Side-chain swaps in a nanobody modelled against a helix-turn-helix protein

The target, a helix-turn-helix protein: MNHVKRMLYGSLSQKYSNKEIADKLGMGVGTITKYFSRDGTPKNMTLETLYKLADMAGVVISFTFKDIPE

The starting nanobody, numbered sequentially along its chain: QVQLQESGGGLVQPGGSLRLSCAASGDVQSIVAWGWYRQSPGKQRELVATIFKNGAILHVYSVKGRFTISRENAKNAWYLQMNSLKPEDTGVYYCHAETGSFRESWGQGTQVTVSS

Backbone model:
């Protein structure tokens, strides 16, 4: 799941600042930075937040029959 | 290190189809995400689609229902089937791989031009 989060952030950061992302999600800018830290362990986020990020990025997330996301 | 080579780009009329291929070599067992990005003139490189080892698949909304990403593990290859192509799909398409250590590898790019 950390790779999915990082790739979504890569797409979002092309269009939006961290402040804009934070404002859309109703959270602090520092929380956004921690979610997408390259050098640290990203904080867990809810599925609701993940789908909000995907929607903001204009990205559809789907899953195969084989696996549940880690 | 992982080395990537794209093929399958070209010139096609609107409504046409192309199939892009990416072949990987080197440390291919370390790959956990297999992707395609594109760059249109004057714009930044953007995600098109990616398959993750954990089963997640991402597509950008603009290609939903038109583009299909697939992976062939035995050949260390992945593909982008592009149908119903539009002029706005014109750009350089790059295959992309990410490893478990968050390192990335990119191909050199293949030109896709959708024009009358």
């Amino acid at each position: 799941m950390n790779h999915v989060k990082r790739m979504l952030y890569g797409s979002l950061s092309q269009k939006y600042s961290n402040k804009e992302i934070a404002d859309k999600l109703g959270m602090g800018v520092g929380t956004i930075t921690k979610y997408f830290s390259r050098d640290g362990t990203p904080k867990n986020m809810t599925l609701e937040t993940l789908y909000k990020l995907a929607d903001m990025a204009g990205v559809v997330i789907s899953f195969t029959f084989k696996d549940i996301p880690e | 290190q992982v080395q990537l080579q794209e093929s399958g780009g070209g010139l096609v009329q609107p409504g046409g189809s192309l199939r892009l291929s990416c072949a990987a070599s080197g440390d291919v067992q370390s790959i956990v995400a297999w992707g395609w990005y594109r760059q249109s003139p004057g714009k930044q490189r953007e995600l098109v689609a990616t398959i993750f080892k954990n089963g997640a698949i991402l597509h950008v909304y603009s290609v939903k229902g038109r583009f299909t990403i697939s992976r062939e593990n035995a050949k260390n290859a992945w593909y982008l089937q592009m149908n119903s192509l539009k002029p706005e799909d014109t750009g350089v398409y790059y295959c992309h791989a990410e490893t478990g250590s968050f390192r990335e590898s990119w191909g050199q790019g293949t030109q896709v031009t959708v024009s009358s």

Every structure and binding effect described here was predicted by computation, not measured.

Methionine in place of the binder's Phe102, in CDR3, was predicted to be deleterious. The phenyl ring had rested against Asn2, His3 and Arg6 on a target helix, and without it no reliable binding mode emerged. A flexible chain may have been a poor substitute for a broad, rigid face.

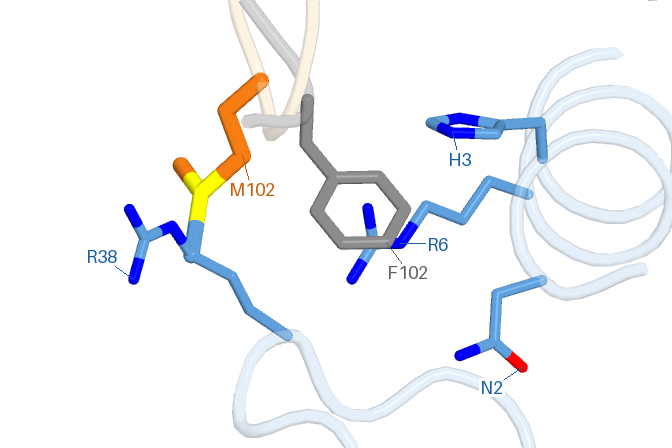
Methionine in place of Phe102 near target Asn2, His3 and Arg6, with the old side chain gray, the new one orange and target residues blue. Throughout, dashed lines are the polar contacts of just the one model drawn; the description keeps to bonds found in a majority of the models.

Proline in place of Leu58, in CDR2, was predicted to be strongly deleterious. Leucine had lain against the target's hydrophobic Met7, Val59 and Ile61, whereas the variant could not be placed with confidence. Proline probably both shortened the reach and distorted the backbone between binder residues 57 and 59, which hydrogen-bonded to a target strand.

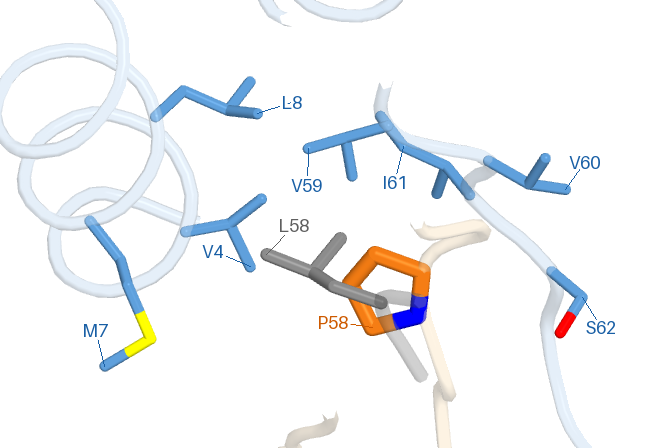
Proline in place of Leu58, overlaid on the earlier pose, near target Met7, Val59 and Ile61.

Serine in place of Ala33, in CDR1, together with arginine in place of Leu58, was also predicted to be strongly deleterious, and the complex was again uncertain. Alanine had only grazed target Met7. A charge in leucine's nonpolar surroundings was the likelier cause, though the swaps were not separated.

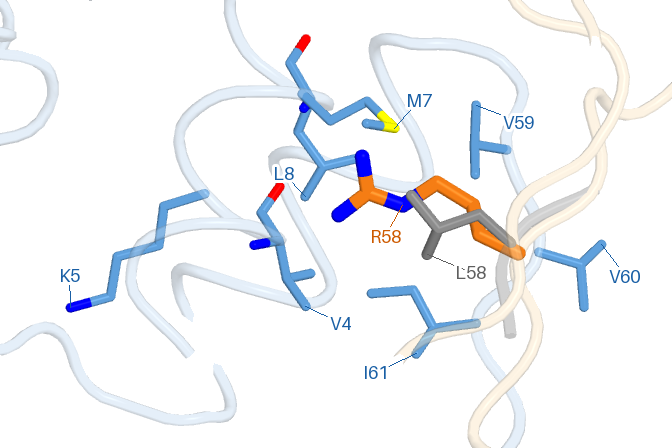
Arginine in place of Leu58, overlaid on the earlier pose, near target Met7, Val59 and Ile61.

For lysine in place of Phe52, in CDR2, the prediction was strongly deleterious, with no dependable pose. The ring had covered the target's His3, Val4 and Met7, a largely nonpolar stretch of helix that presumably offered little to a charged amine.

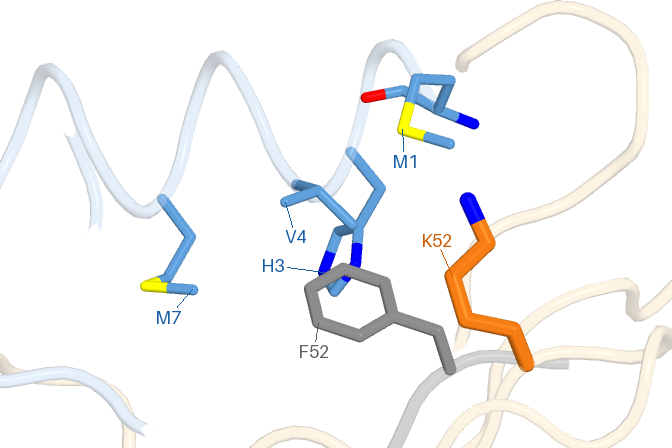
Lysine in place of Phe52, near target His3, Val4 and Met7.

Phenylalanine in place of Ile57 and methionine in place of His59, both in CDR2, were jointly predicted to be beneficial, and this variant became the working design. The two positions kept their backbone hydrogen bonds to target Ser62 and Val60, respectively, while the new ring also lay against Ser62. Binder Leu47 shifted its contact from target Met7 to Val59. Extra packing along the strand may have helped, but neither swap could be credited alone.

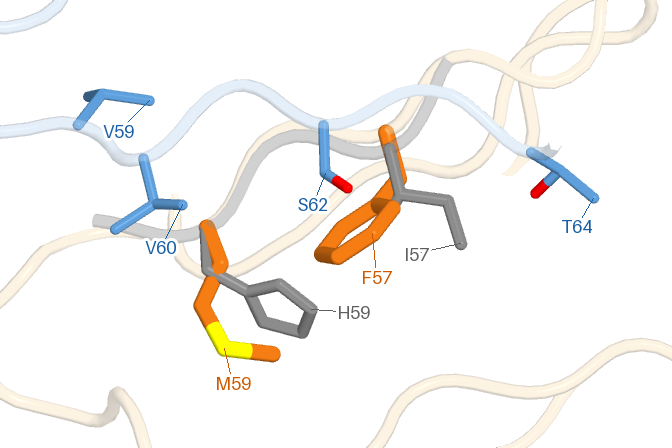
Phenylalanine in place of Ile57 and methionine in place of His59, near target Val60 and Ser62.

Phenylalanine in place of Met59, combined with serine in place of Glu98 in CDR3, was predicted to be deleterious. The backbone bond from position 59 survived, but serine hardly reached target His3, which glutamate had both pressed against and hydrogen-bonded. Binder Leu47 and Leu58 also lost target Val59. New contacts, from binder Tyr37 to Met7 and the Thr99 backbone to His3, apparently did not compensate.

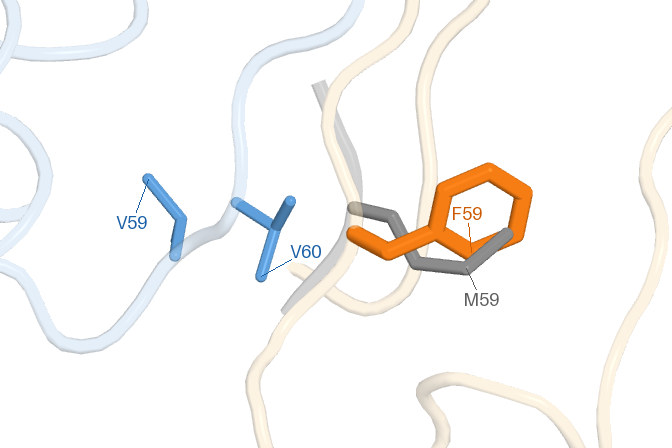
Phenylalanine in place of Met59, near target Val59 and Val60.

A variant with aspartate in place of Phe52 and histidine in place of Phe57 was likewise predicted to be deleterious. Aspartate retained target His3 but gave up Val4 and Met7, and histidine kept only the backbone bond to Ser62. Neighboring contacts rearranged, with binder Thr50 leaving Met7 to hydrogen-bond with His3. Lost nonpolar coverage at either position could have accounted for the decline.

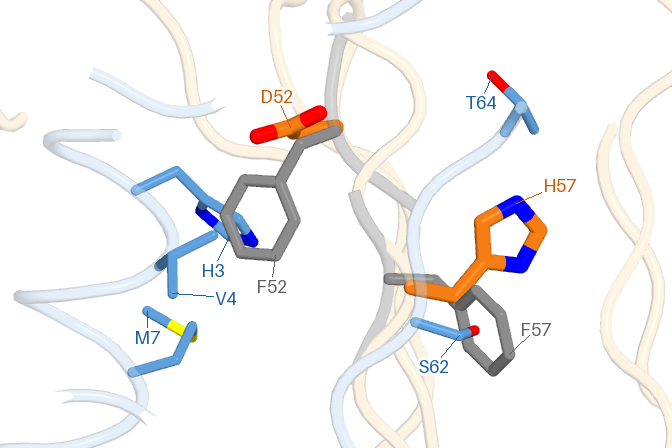
Aspartate in place of Phe52 and histidine in place of Phe57, near target His3, Val4, Met7 and Ser62.

Methionine in place of Leu58 was predicted to be beneficial and was carried into the working design. It preserved leucine's contacts with target Met7, Val59 and Ile61 and extended to Val4 and Leu8. The longer, unbranched chain seemed to fill the hydrophobic space between helix and strand more completely. Elsewhere, Tyr61 of the binder framework settled against target Asp55, while Leu47 lost Val59.

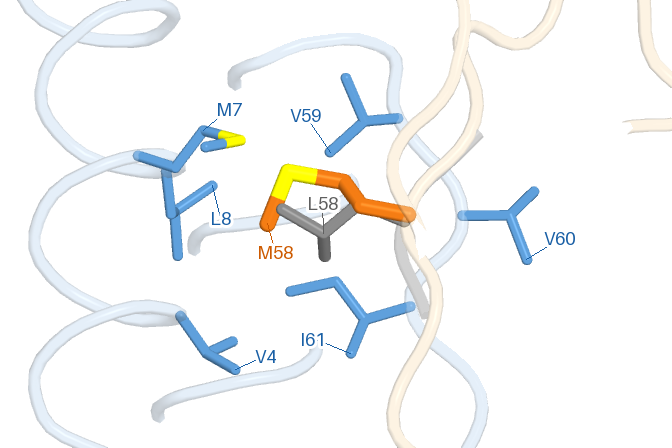
Methionine in place of Leu58, near target Val4, Met7, Leu8, Val59 and Ile61.

Valine in place of Ala56, in CDR2, with isoleucine in place of Phe57, was predicted to be neutral, leaving the working design unchanged. Valine added target Val4 to alanine's contact with Phe63, and isoleucine leaned on Thr64 instead of Ser62 while keeping the backbone bond. Binder Gly100 gained a backbone bond to His3, but Tyr61 lost its bond to Asp55 and some packing, so gains and losses may have cancelled.

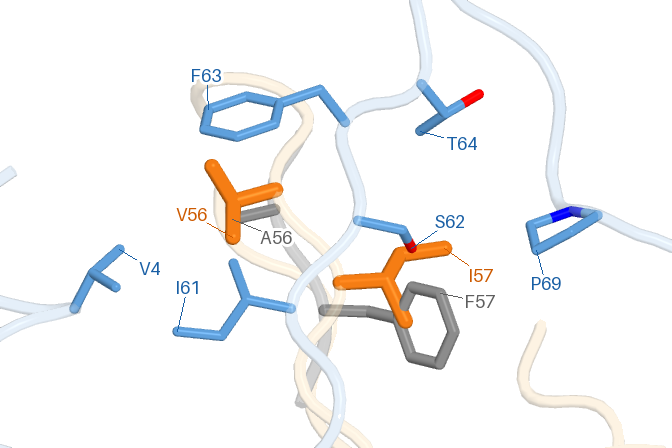
Valine in place of Ala56 and isoleucine in place of Phe57, near target Val4, Ser62, Phe63 and Thr64.

Leucine in place of Val32, in CDR1, gave a deleterious prediction. Both side chains lay against target His3, and the only loss was the packing of binder Tyr61 against target Asp55. The contacts did not clearly explain this result.

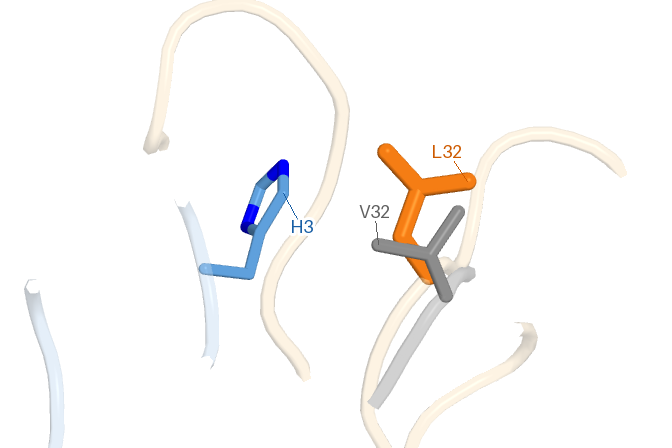
Leucine in place of Val32, beside target His3.

Tryptophan in place of Phe57, paired with glycine in place of Phe102, was predicted to be strongly deleterious. The larger ring at 57 retained target Ser62 and added Val60, but glycine left Asn2 and scarcely met His3 or Arg6. Uncovering the helix was the more plausible cause, although tryptophan was not tested alone.

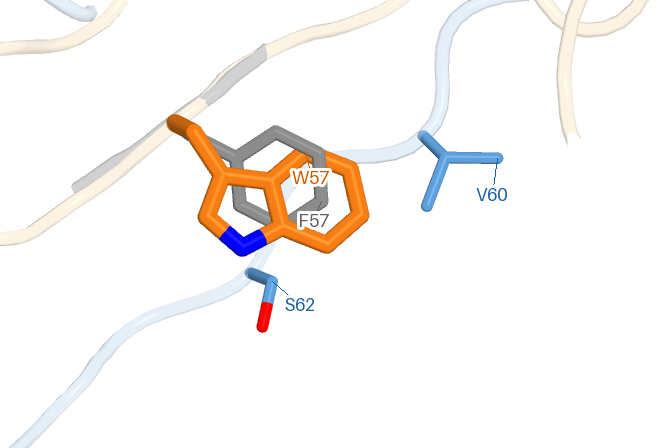
Tryptophan in place of Phe57, near target Val60 and Ser62.

With isoleucine in place of Met58, the predicted effect was deleterious. Isoleucine still reached Val59 and Ile61 on the target strand but lost Val4, Met7 and Leu8 on the helix. Hydrophobicity alone was evidently insufficient, perhaps because a shorter chain branching near the backbone could not span the gap.

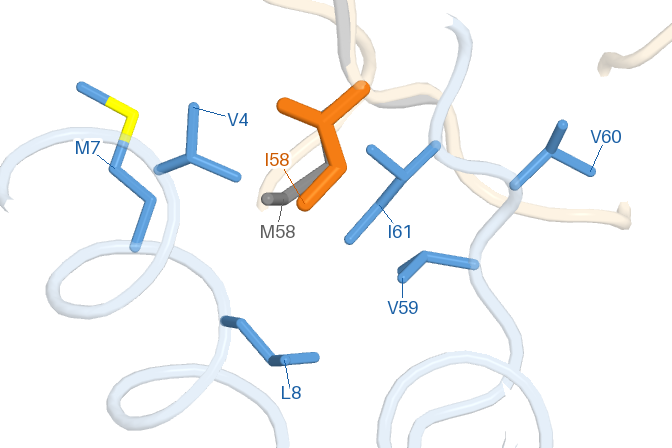
Isoleucine in place of Met58, near target Val4, Met7, Leu8, Val59 and Ile61.

Threonine in place of Phe102 was predicted to be deleterious too. Where the ring had covered target Asn2, His3 and Arg6, the small polar side chain merely brushed Arg6 and Arg38, again suggesting a need for a broad surface.

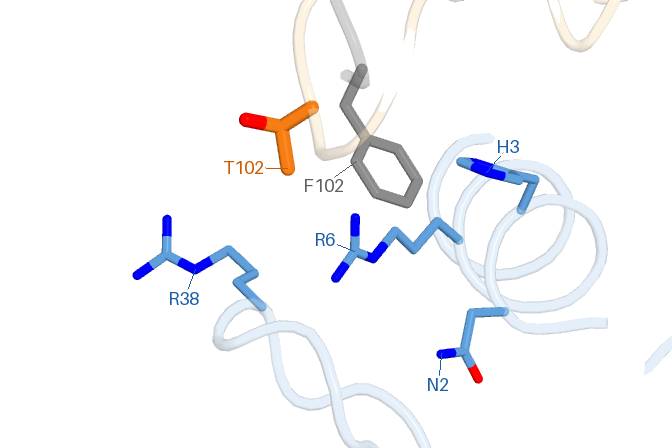
Threonine in place of Phe102, near target Asn2, His3, Arg6 and Arg38.

Glycine in place of Ala56 and leucine in place of Phe102 were together predicted to be strongly deleterious. Removing the methyl group left only a faint contact with target Phe63, and leucine held His3 without Asn2 or Arg6. Packing thinned at both strand and helix, and either loss may have contributed.

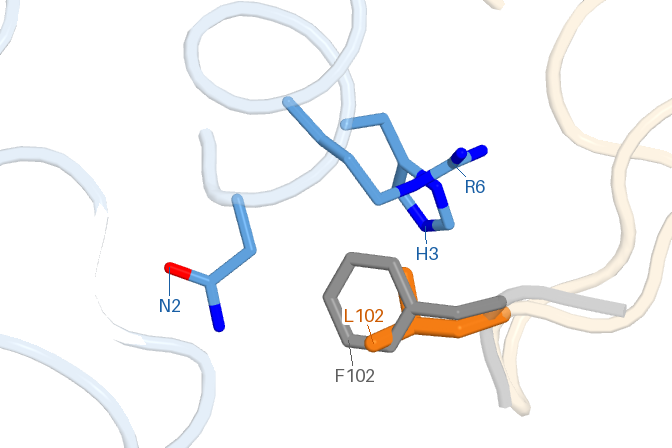
Leucine in place of Phe102, near target Asn2, His3 and Arg6.

Lysine in place of Asn54, in CDR2, along with valine in place of Met58, also drew a strongly deleterious prediction. Position 54 stayed at the fringe of the interface, where lysine only skimmed target Thr64 and Asp67. Valine kept Met7, Val59 and Ile61 but fell short of Val4 and Leu8. This fitted a need for length at 58, though a cost from lysine could not be excluded.

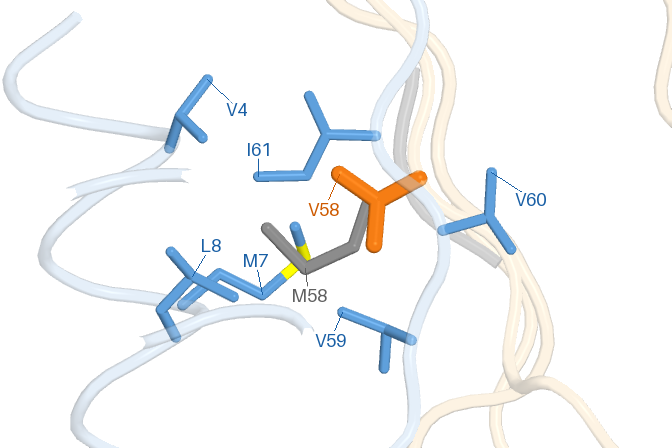
Valine in place of Met58, near target Val4, Met7, Leu8, Val59 and Ile61.

Serine in place of Thr50, in CDR2, and proline in place of Gly100, in CDR3, were predicted to be neutral as a pair and were not retained. Serine maintained threonine's contact with target Met7, and proline, like glycine, was only marginally in touch with His3. Binder Leu47 regained Met7 while Glu98 lost its packing against His3, a roughly even exchange.

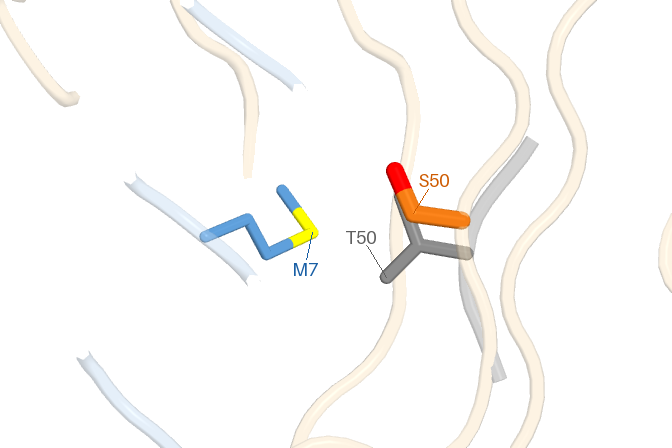
Serine in place of Thr50, beside target Met7.

Serine in place of Ala33, this time with valine in place of Glu98, was predicted to be beneficial, and both swaps entered the working design. Serine, like alanine, only grazed target Met7. Valine gave up glutamate's hydrogen bond to target His3 but kept the packing, and the backbone of binder Thr99 now bonded to that histidine. The same backbone bond had appeared in the deleterious variant with serine at 98, so retaining side-chain packing may have mattered, although neither swap was isolated.

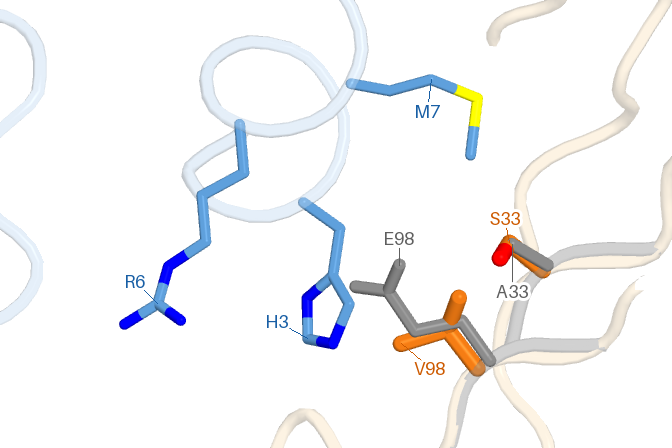
Valine in place of Glu98 and serine in place of Ala33, near target His3 and Met7.

Valine in place of Ala56, with arginine in place of Gly100, was predicted to be neutral and was not adopted. Valine again reached target Val4 as well as Phe63, and position 100 went from a glancing contact to a backbone hydrogen bond with His3. Binder Met58, however, lost target Val59, possibly offsetting these additions.

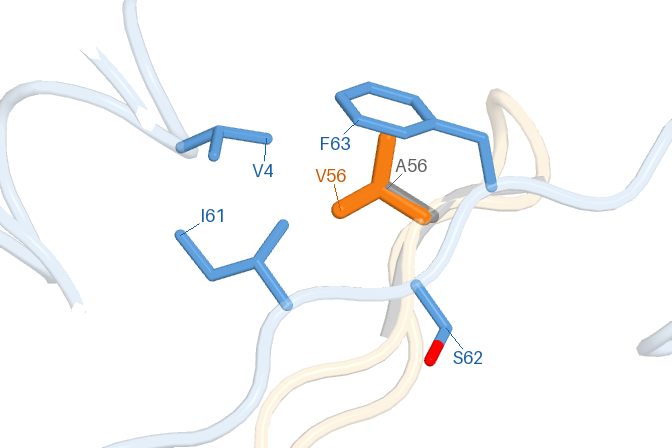
Valine in place of Ala56, near target Val4 and Phe63.

The best design overall differed from the start by Ser33, Phe57, Met58, Met59 and Val98. It was predicted to bind far better than the starting nanobody, with a confidently modelled interface.

Its sequence: QVQLQESGGGLVQPGGSLRLSCAASGDVQSIVSWGWYRQSPGKQRELVATIFKNGAFMMVYSVKGRFTISRENAKNAWYLQMNSLKPEDTGVYYCHAVTGSFRESWGQGTQVTVSS

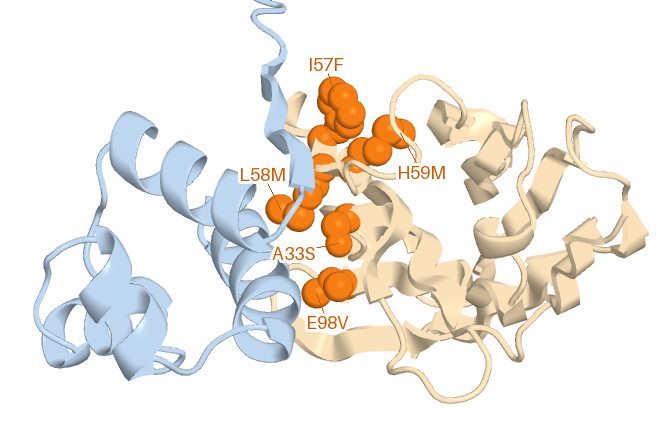
The whole final complex, with the target pale blue, the binder pale orange and side chains that differ from the start as orange spheres.

The predictions favored a binder that gripped a target helix and the adjoining strand together. The backbone of binder residues 55, 57, 59 and 61 hydrogen-bonded to target Thr64, Ser62, Val60 and Gly58, with binder Tyr61 also bonding to Asp55. Between strand and helix, position 58 did best with the long, flexible, nonpolar chain of methionine. Phenylalanine was favored at 52, over target His3, Val4 and Met7, and at 102, over Asn2, His3 and Arg6. Valines at 32 and 98 suited the surroundings of target His3, while the support for Phe57, Met59, Ser33 and Val98 came only from paired swaps.

Within such pairs, positions 50 and 100 appeared tolerant, and 56 accepted alanine or valine. The predictions argued against proline, charge or branching near the backbone at 58, charge at 52, leucine at 32, and giving up the aromatic ring at 102.